# Reading the interface between a nanobody and OmpR

The target is the transcriptional regulatory protein OmpR from the Pseudomonas fluorescens group.

Target sequence: MLAFDDWRLDMVSHRLFHIDGEEVILSGADFALLKLFLDHPQEILDRDTIGNATRGRDLMPLDRIVDMAVSRLRQRLRDTEKPPRLIRTVRGSGYQLAATVVASNGH

Starting nanobody, numbered sequentially along the chain: QVQLQESGGGLVQAGGSLRLSCAASGSIASIDFVGWYRQAPGKQRELVAVIDDVNTDYADSVKGRFTISRDNAKNTVYLQMDSLRPEDTAVYYCNAIIYNYYFSSYWGQGTQVTVSS

Predicted complex (target, then binder):
Amino acid sequence: MLAFDDWRLDMVSHRLFHIDGEEVILSGADFALLKLFLDHPQEILDRDTIGNATRGRDLMPLDRIVDMAVSRLRQRLRDTEKPPRLIRTVRGSGYQLAATVVASNGH
Amino acid sequence: QVQLQESGGGLVQAGGSLRLSCAASGSIASIDFVGWYRQAPGKQRELVAVIDDVNTDYADSVKGRFTISRDNAKNTVYLQMDSLRPEDTAVYYCNAIIYNYYFSSYWGQGTQVTVSS
């Protein structure tokens, strides 16, 4: 179990829980992107790093897919303030998870 | 595995309209991104429009003229193309991306759109 902000992610089941008890359903893409951010807390991840998790990026405009994926993940995480506070845009550089990540020994 | 079938292409005069359809063989709600791409002869395939359950995005060349939408109940994504120009002539492809441990990309066979002046 990983804890970050008001969220808990079960790394075995891929289930995301808010501290209020609500479960949020993640798509496979949402989970993969969230895991990438959780593995690199506070680090600025550029679009090439985020998109390199896909080997099938031929013919896809990678930057647009990355931006849409981040936008969708923000919606899942209730990160909807302006500017977003949890997954921050670092203009000209990429995206950054602005939270500490704590491993929970709850299994 | 996703199979995609495009339809709605054809010959139209400049200023006219066409509506392209992309029917998916599985639940389109489980697809992370659906897009329309086009390829004119001798050119690289380019993004036209893309949609997920939150956002849409468009190539600058089609903004205000084309509208992407989806109907989850019909497992179909649409591209409404208005104010067509000869430079819109291309084969239009539907593309779906699904994550299952890795990103998988699926393409339709394409539908020809020809805009005559």
């Amino acid at each position: 179990m990983l804890a970050f902000d008001d969220w808990r992610l079960d790394m075995v089941s891929h289930r995301l829980f808010h501290i209020d008890g609500e479960e949020v359903i993640l798509s496979g893409a949402d989970f993969a992107l969230l895991k990438l951010f959780l593995d690199h807390p506070q680090e600025i991840l550029d679009r090439d790093t985020i998109g390199n998790a896909t080997r099938g990026r031929d013919l896809m405009p990678l930057d647009r897919i990355v931006d849409m994926a981040v936008s969708r993940l923000r919606q899942r995480l209730r990160d909807t303030e302006k500017p977003p506070r949890l997954i921050r845009t670092v203009r000209g550089s990429g995206y950054q998870l602005a939270a500490t990540v704590v491993a929970s020994n709850g299994h | 595995q996703v199979q995609l079938q495009e339809s709605g292409g054809g010959l139209v005069q400049a200023g006219g309209s066409l509506r392209l359809s992309c029917a998916a063989s599985g639940s389109i709600a489980s697809i992370d991104f659906v897009g329309w791409y086009r390829q004119a002869p001798g050119k690289q395939r380019e993004l036209v429009a893309v949609i997920d359950d939150v956002n849409t995005d468009y190539a600058d060349s089609v903004k205000g003229r084309f509208t992407i939408s989806r109907d989850n109940a019909k497992n179909t994504v649409y591209l409404q193309m208005d104010s067509l120009r000869p430079e819109d002539t291309a084969v239009y492809y539907c593309n779906a991306i699904i994550y299952n441990y890795y990103f998988s990309s699926y393409w339709g066979q394409g539908t020809q759109v020809t805009v005559s002046s």

Every structure and outcome here came from computational prediction, and none from an experiment.

## CDR2 and its neighbors

The first variant was Tyr58Arg, at a CDR2 residue whose backbone hydrogen-bonded to target Arg64. The calculation was indifferent, and the starting design remained the incumbent, the best so far. Arginine kept the bond, probably because a backbone interaction needs no particular side chain.

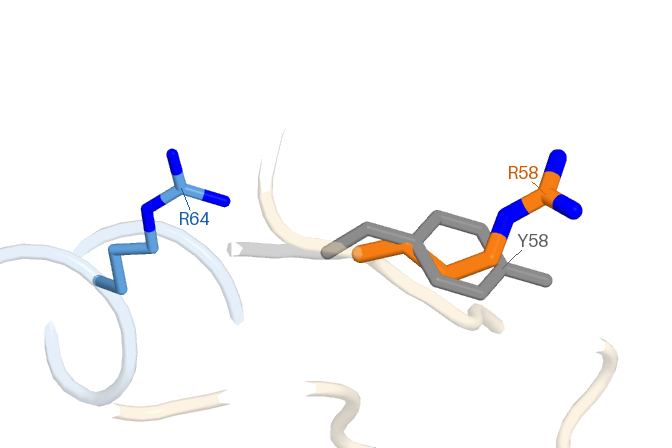
Tyr58Arg beside target Arg64, with the old side chain in gray, the new one in orange and target residues in blue. Each close-up shows one of several predicted models, with close polar atoms joined by dashes; the text follows the consensus of the predictions, so the two can differ.

Ile51Val/Asp53Thr changed a residue that grazed target Met68 and another that formed a salt bridge with target Arg76. The pair was disfavored, and no reliable binding pose emerged. Losing the charge is a plausible cause, though neither substitution was tested alone.

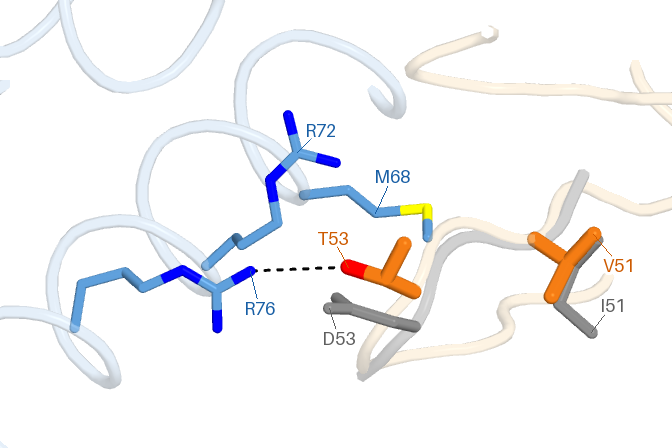
Asp53Thr and Ile51Val with target Met68, Arg72 and Arg76.

In Phe33Tyr/Ile97Val/Ile98Ser, CDR1's Phe33 had rested on target Ile65, Met68 and Ala69, while in CDR3 Ile97 touched target Met60 and Ile98 had no stable partner. The calculation disfavored this variant and could not place it confidently. A hydroxyl may sit poorly on that nonpolar patch, but the CDR3 changes could also be responsible.

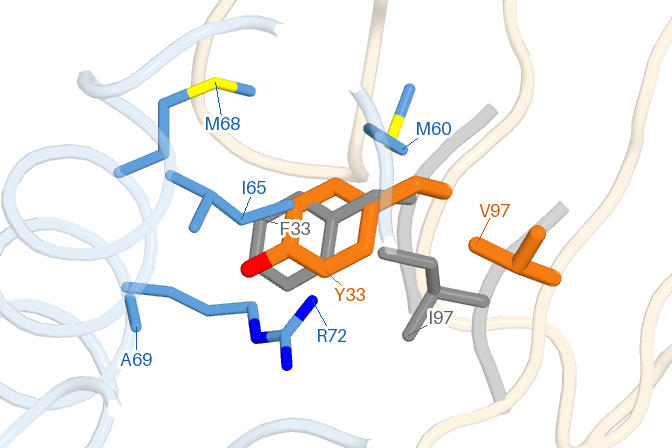
Phe33Tyr and Ile97Val with target Met60, Ile65, Met68 and Ala69.

Asp57Gly removed a CDR2 side chain that lay against target Arg64 and formed a salt bridge with it. It was disfavored, leaving the pose uncertain. This lone substitution suggests that the aspartate mattered, although glycine may also have loosened the backbone.

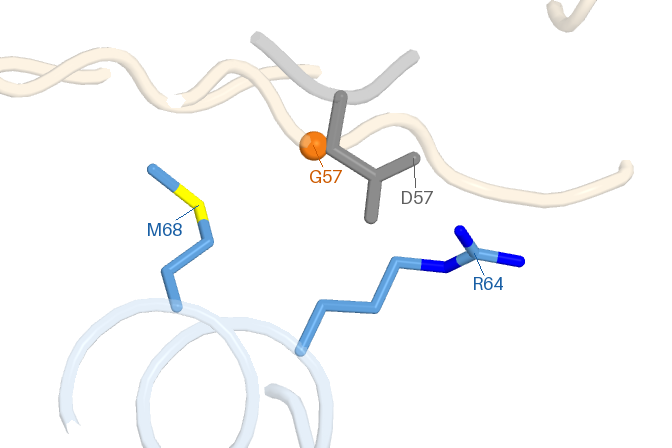
Asp57Gly with target Arg64 and Met68.

## The CDR3 aromatics

Phe103Tyr added a hydroxyl to a ring with no consistent target contact. The calculation rated it about level with the incumbent, so it was not kept. The tyrosine reached target Ala29 and Thr54, but these contacts brought no evident advantage.

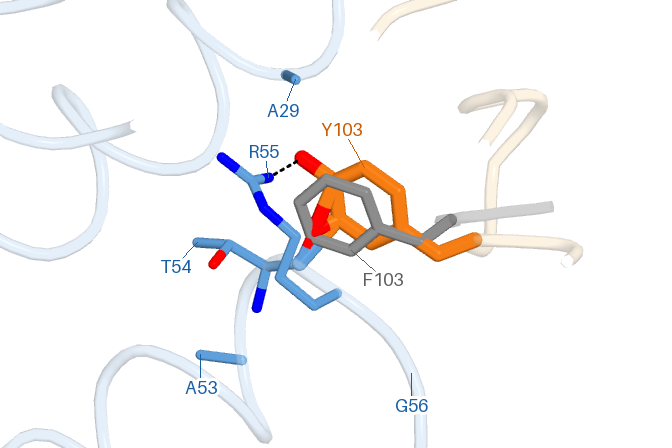
Phe103Tyr with target Ala29, Thr54 and Arg55.

Tyr99Lys/Phe103Val changed that ring again, along with Tyr99, which covered target Ala29 and Ala32. This combination was disfavored and gave no dependable pose. A flexible, charged lysine is probably a poor cover for alanines, though the valine may have contributed.

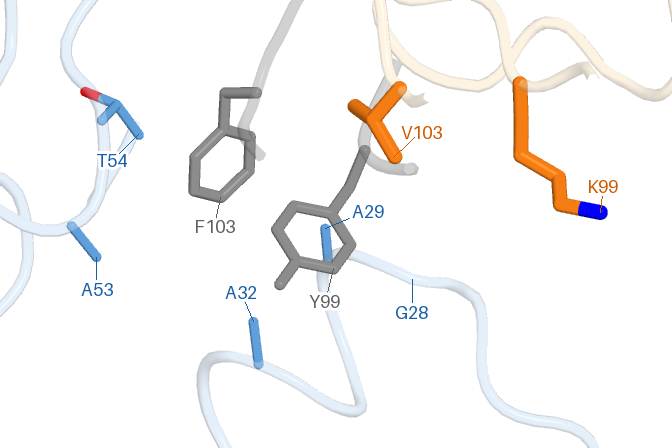
Tyr99Lys and Phe103Val, overlaid on the earlier pose, with target Ala29, Ala32 and Thr54.

## The Met68 patch and surrounding loops

Val50Leu lengthened a CDR2 side chain that sat on target Ile65 and Met68. The calculation favored it, making it the new incumbent. Leucine kept those partners and probably filled the space better. Nearby, binder Phe33 reached target Arg72 and binder Asn55 met target Met68, while framework Tyr37 traded contact with target Pro61 for a hydrogen bond to the target Met60 backbone.

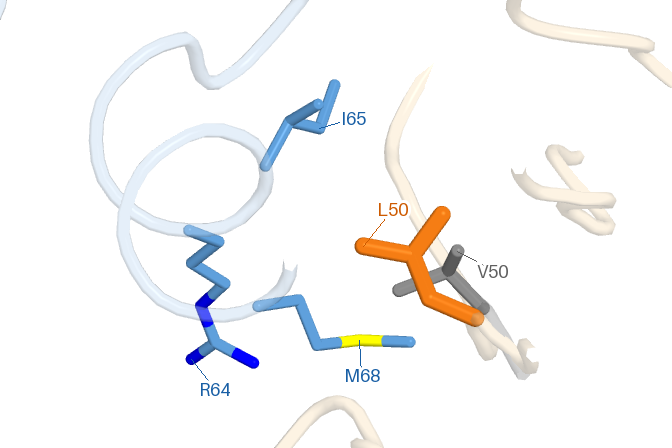
Val50Leu with target Arg64, Ile65 and Met68.

Next came Tyr99Leu/Tyr102Asp in CDR3. In the incumbent, Tyr99 touched target Ala29, Ala32, Leu33 and Ile50, hydrogen-bonding to the last one's backbone, and Tyr102 lay on target Asn52 and Arg55. The variant was strongly disfavored, with no convincing pose. Leucine may not replace a broad ring at 99, but the added charge at 102 clouds that reading.

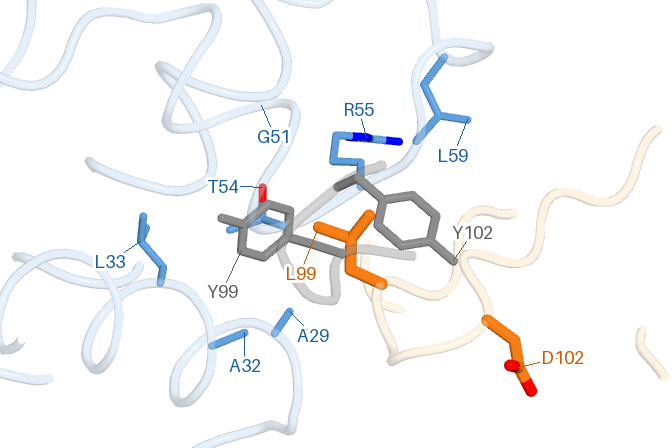
Tyr99Leu and Tyr102Asp with target Ala29, Ala32, Leu33 and Arg55.

Val54Ile/Ile97Leu/Phe103Leu exchanged one hydrophobic residue for another at each site. Val54 had touched target Arg72 and Gln75, Ile97 target Leu59 and Ile65, and Phe103 a patch including target Leu59, Leu62 and Val66. The calculation disfavored the set. Ile54 kept its partners, but Leu97 lost steady contact, Leu103 shifted to target Thr54 and Arg55, and Tyr37's hydrogen bond vanished. Poorer CDR3 packing seems the likeliest cause.

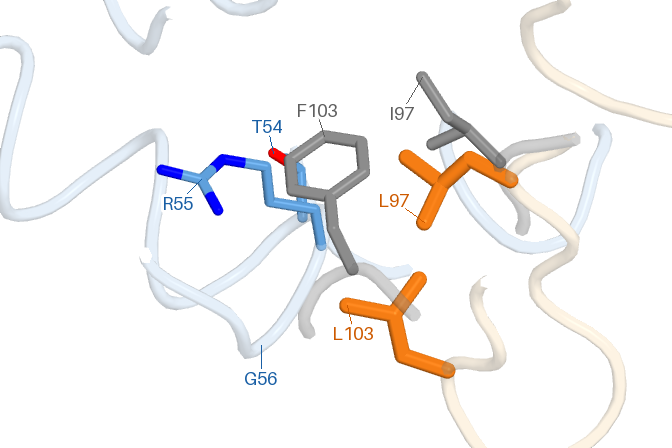
Phe103Leu and Ile97Leu, with the old binder overlaid on the new pose, near target Thr54, Arg55 and Gly56.

Phe33Val/Asn55Thr altered the ring lying on target Met68, Ala69 and Arg72, and an asparagine that touched target Met68 and hydrogen-bonded to target Ser71. It was heavily disfavored, and its pose was unresolved. Either of the shorter, branched replacements might fail to reach the helix.

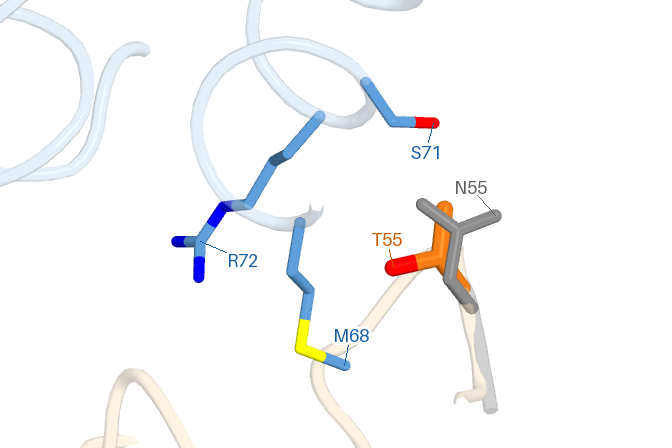
Asn55Thr with target Met68, Ser71 and Arg72.

Leu50Tyr put an aromatic ring where leucine met target Ile65 and Met68. The calculation strongly disfavored it and found no trustworthy pose. The space that accepted valine and preferred leucine was probably too tight or too nonpolar for tyrosine.

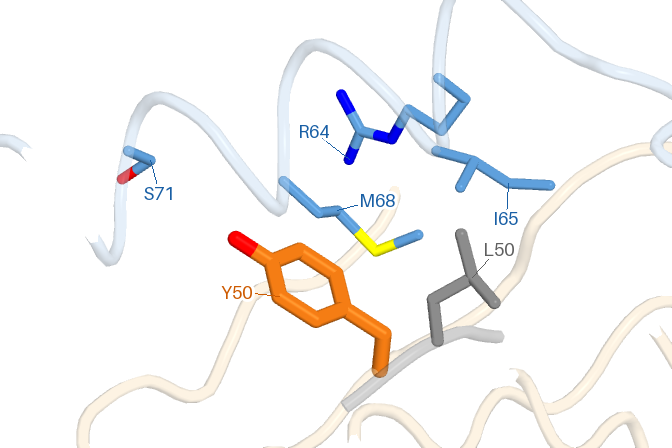
Leu50Tyr with target Arg64, Ile65, Met68 and Ser71.

Leu50Phe/Asp53Gly/Tyr101Phe changed the same leucine, the aspartate paired with target Arg76, and a CDR3 tyrosine on target Ala32 and Leu36. It too was disfavored by a wide margin, without a reliable pose. Crowding at 50 and a lost salt bridge would both fit earlier variants, but cannot be separated.

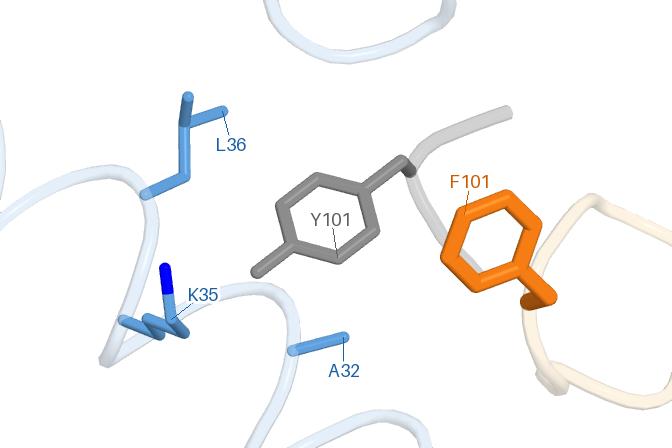
Tyr101Phe, overlaid on the earlier pose, with target Ala32, Lys35 and Leu36.

## CDR1 and the helix faces

In Ala29Ser/Asp32Glu, the binder's Ala29 had no steady partner. Its Asp32 touched target Ala29 and held target Arg72 through a salt bridge and a backbone hydrogen bond. The pair was favored and became the incumbent. Glu32 kept those interactions and added hydrogen bonds to target Ser27 and the backbones of target Gly28 and Ala29, while binder Tyr99 moved away from target Leu33 and Ile50.

The start of a helix exposes backbone NH groups that suit a carboxylate, so glutamate's extra reach is an attractive explanation. Ser29 made no steady contact, but an indirect role remains possible.

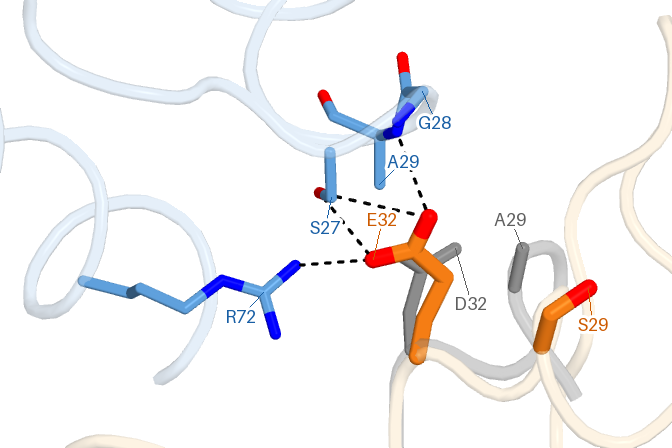
Asp32Glu and Ala29Ser with target Ser27, Gly28, Ala29 and Arg72.

Phe33Ile/Leu50Asn/Ser105Val replaced two residues covering target Ile65 and Met68, plus a CDR3 serine that brushed target Leu59. The calculation sharply disfavored it, and the pose was uncertain. Removing a ring and introducing a polar amide plausibly spoiled the hydrophobic center.

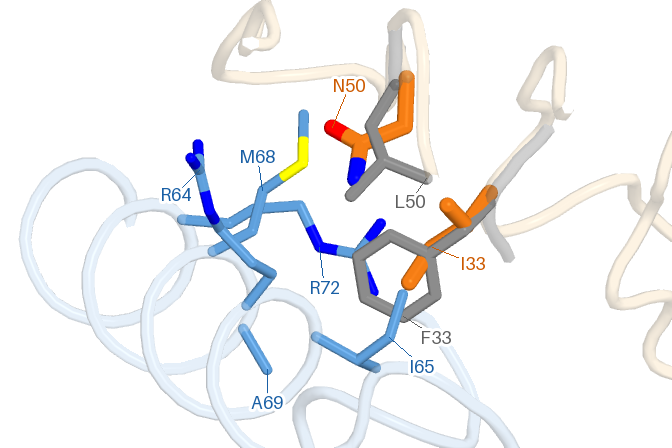
Phe33Ile and Leu50Asn, overlaid on the earlier pose, with target Ile65, Met68, Ala69 and Arg72.

With Ile51Leu/Tyr58Met/Tyr99Leu, the affected contacts were Ile51's light touch on target Met68, Tyr58's backbone bond to target Arg64, and Tyr99's packing against target Gly28 and Ala32. This variant was strongly disfavored and could not be placed reliably. Leucine at 99 was again a suspect, though again not isolated.

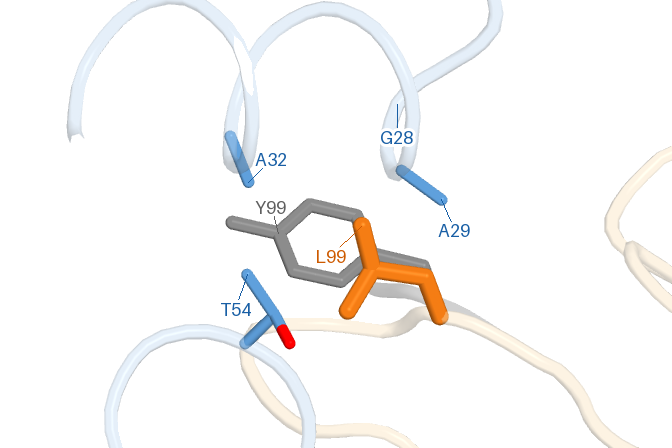
Tyr99Leu with target Gly28, Ala29, Ala32 and Thr54.

## Around the rim of CDR2 and CDR3

Asn55Met/Ala59Asp/Phe103Trp followed. Asn55 had touched target Met68 and hydrogen-bonded to target Ser71 and Gln75, Ala59 had skimmed target Arg64, and Phe103 had lain on target Ala29, Thr54 and Arg55. The calculation disfavored the combination. Asp59 gained a salt bridge to target Arg64, but Met55 offered only packing, Trp103 retained only target Ala29, and Glu32 lost its bond to target Gly28. The losses apparently outweighed the new charge pair.

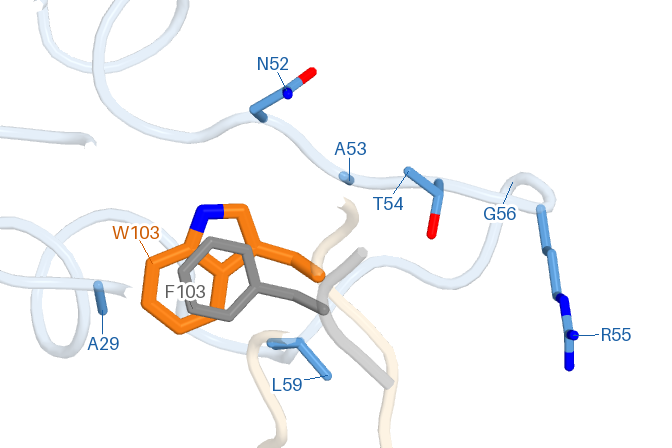
Phe103Trp with target Ala29, Thr54, Arg55 and Leu59.

Asp53Trp/Asn55Gln/Tyr99Arg replaced the partner of target Arg76, the asparagine bonded to target Ser71 and Gln75, and the ring over target Gly28 and Ala32. It was heavily disfavored, with no credible pose. Removing an acid and adding a base probably suited this arginine-rich surface poorly.

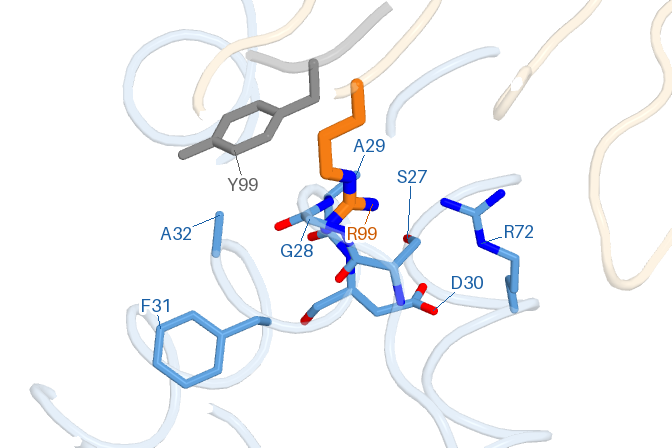
Tyr99Arg, overlaid on the earlier pose, with target Gly28, Ala29, Ala32 and Arg72.

Tyr58Arg returned on the current incumbent, where Tyr58 still made its backbone hydrogen bond to target Arg64. This time the calculation favored it, and it was carried forward. The bond persisted and binder Tyr37 lost contact with target Pro61, which does not explain the gain. A substitution's effect can evidently depend on its background.

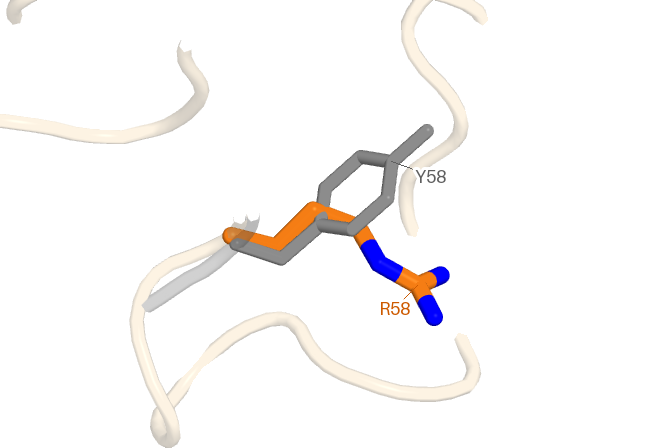
Tyr58Arg, with no target residue near enough to be drawn.

Val34Met/Tyr99Phe/Tyr102Gly involved a CDR1 valine with no steady target contact, the tyrosine on target Gly28, Ala29 and Ala32, and the tyrosine on target Arg55. Favored by the calculation, it became the incumbent. Phe99 kept its partners and added target Thr54, Gly102 only grazed target Thr54 and Arg55, and Met34 made no steady contact. Binder Phe103 gained a backbone-to-backbone hydrogen bond with target Thr54. Glycine may have let the loop settle closer, but no single substitution can take the credit.

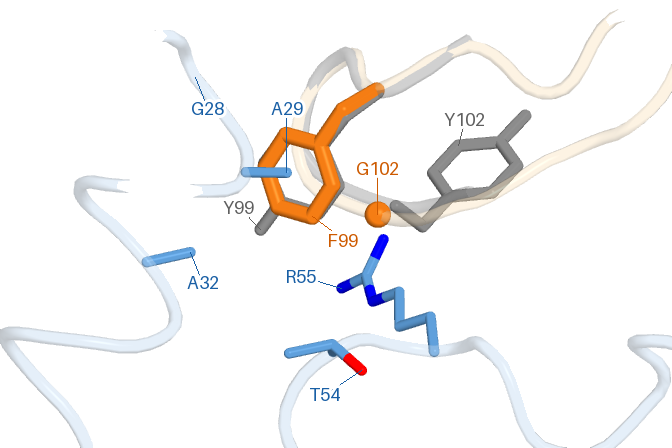
Tyr99Phe and Tyr102Gly with target Gly28, Ala29, Ala32, Thr54 and Arg55.

## What the predictions favor against OmpR

That last variant was the overall best, strongly favored over the start and with a confidently predicted interface. It carried Ala29Ser/Asp32Glu/Val34Met/Val50Leu/Tyr58Arg/Tyr99Phe/Tyr102Gly.

Final sequence: QVQLQESGGGLVQAGGSLRLSCAASGSISSIEFMGWYRQAPGKQRELVALIDDVNTDRADSVKGRFTISRDNAKNTVYLQMDSLRPEDTAVYYCNAIIFNYGFSSYWGQGTQVTVSS

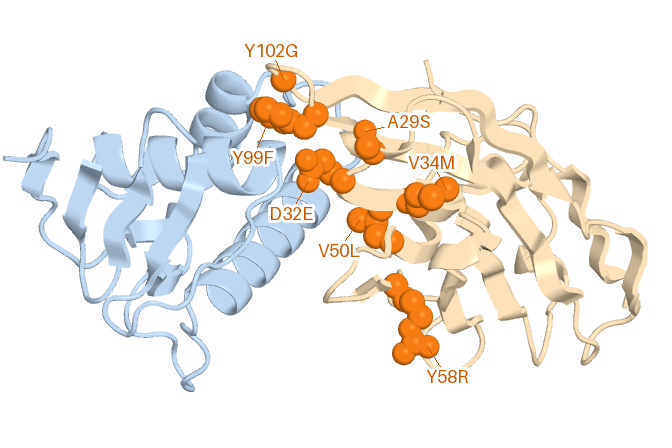
The final complex, with the target in pale blue, the binder in pale orange and side chains that differ from the start as orange spheres.

The predictions favor a hydrophobic center on target Ile65, Met68 and Ala69, with phenylalanine at binder position 33 and leucine at 50. Framework Tyr37 and Leu47, with CDR3's Ile97, extend it across target Leu59 to Pro61.

Around that center, they favor acids facing arginines: binder Glu32 and Asp52 at target Arg72, Asp53 at target Arg76, and Asp57 at target Arg64. Glu32 also caps the helix at target Gly28, and binder Asn55 supplies a hydrogen bond to target Ser71. In CDR3, aromatic rings at 99 and 103 suit the surface around target Ala29 and Thr54, while 102 can be glycine.

The clearest things to avoid are tyrosine at 50 and glycine at 57, each tested alone. Variants that replaced Phe33, Asp53 or Asn55, or removed the ring at 99 or 103, were all disfavored too, but those warnings rest on combined substitutions.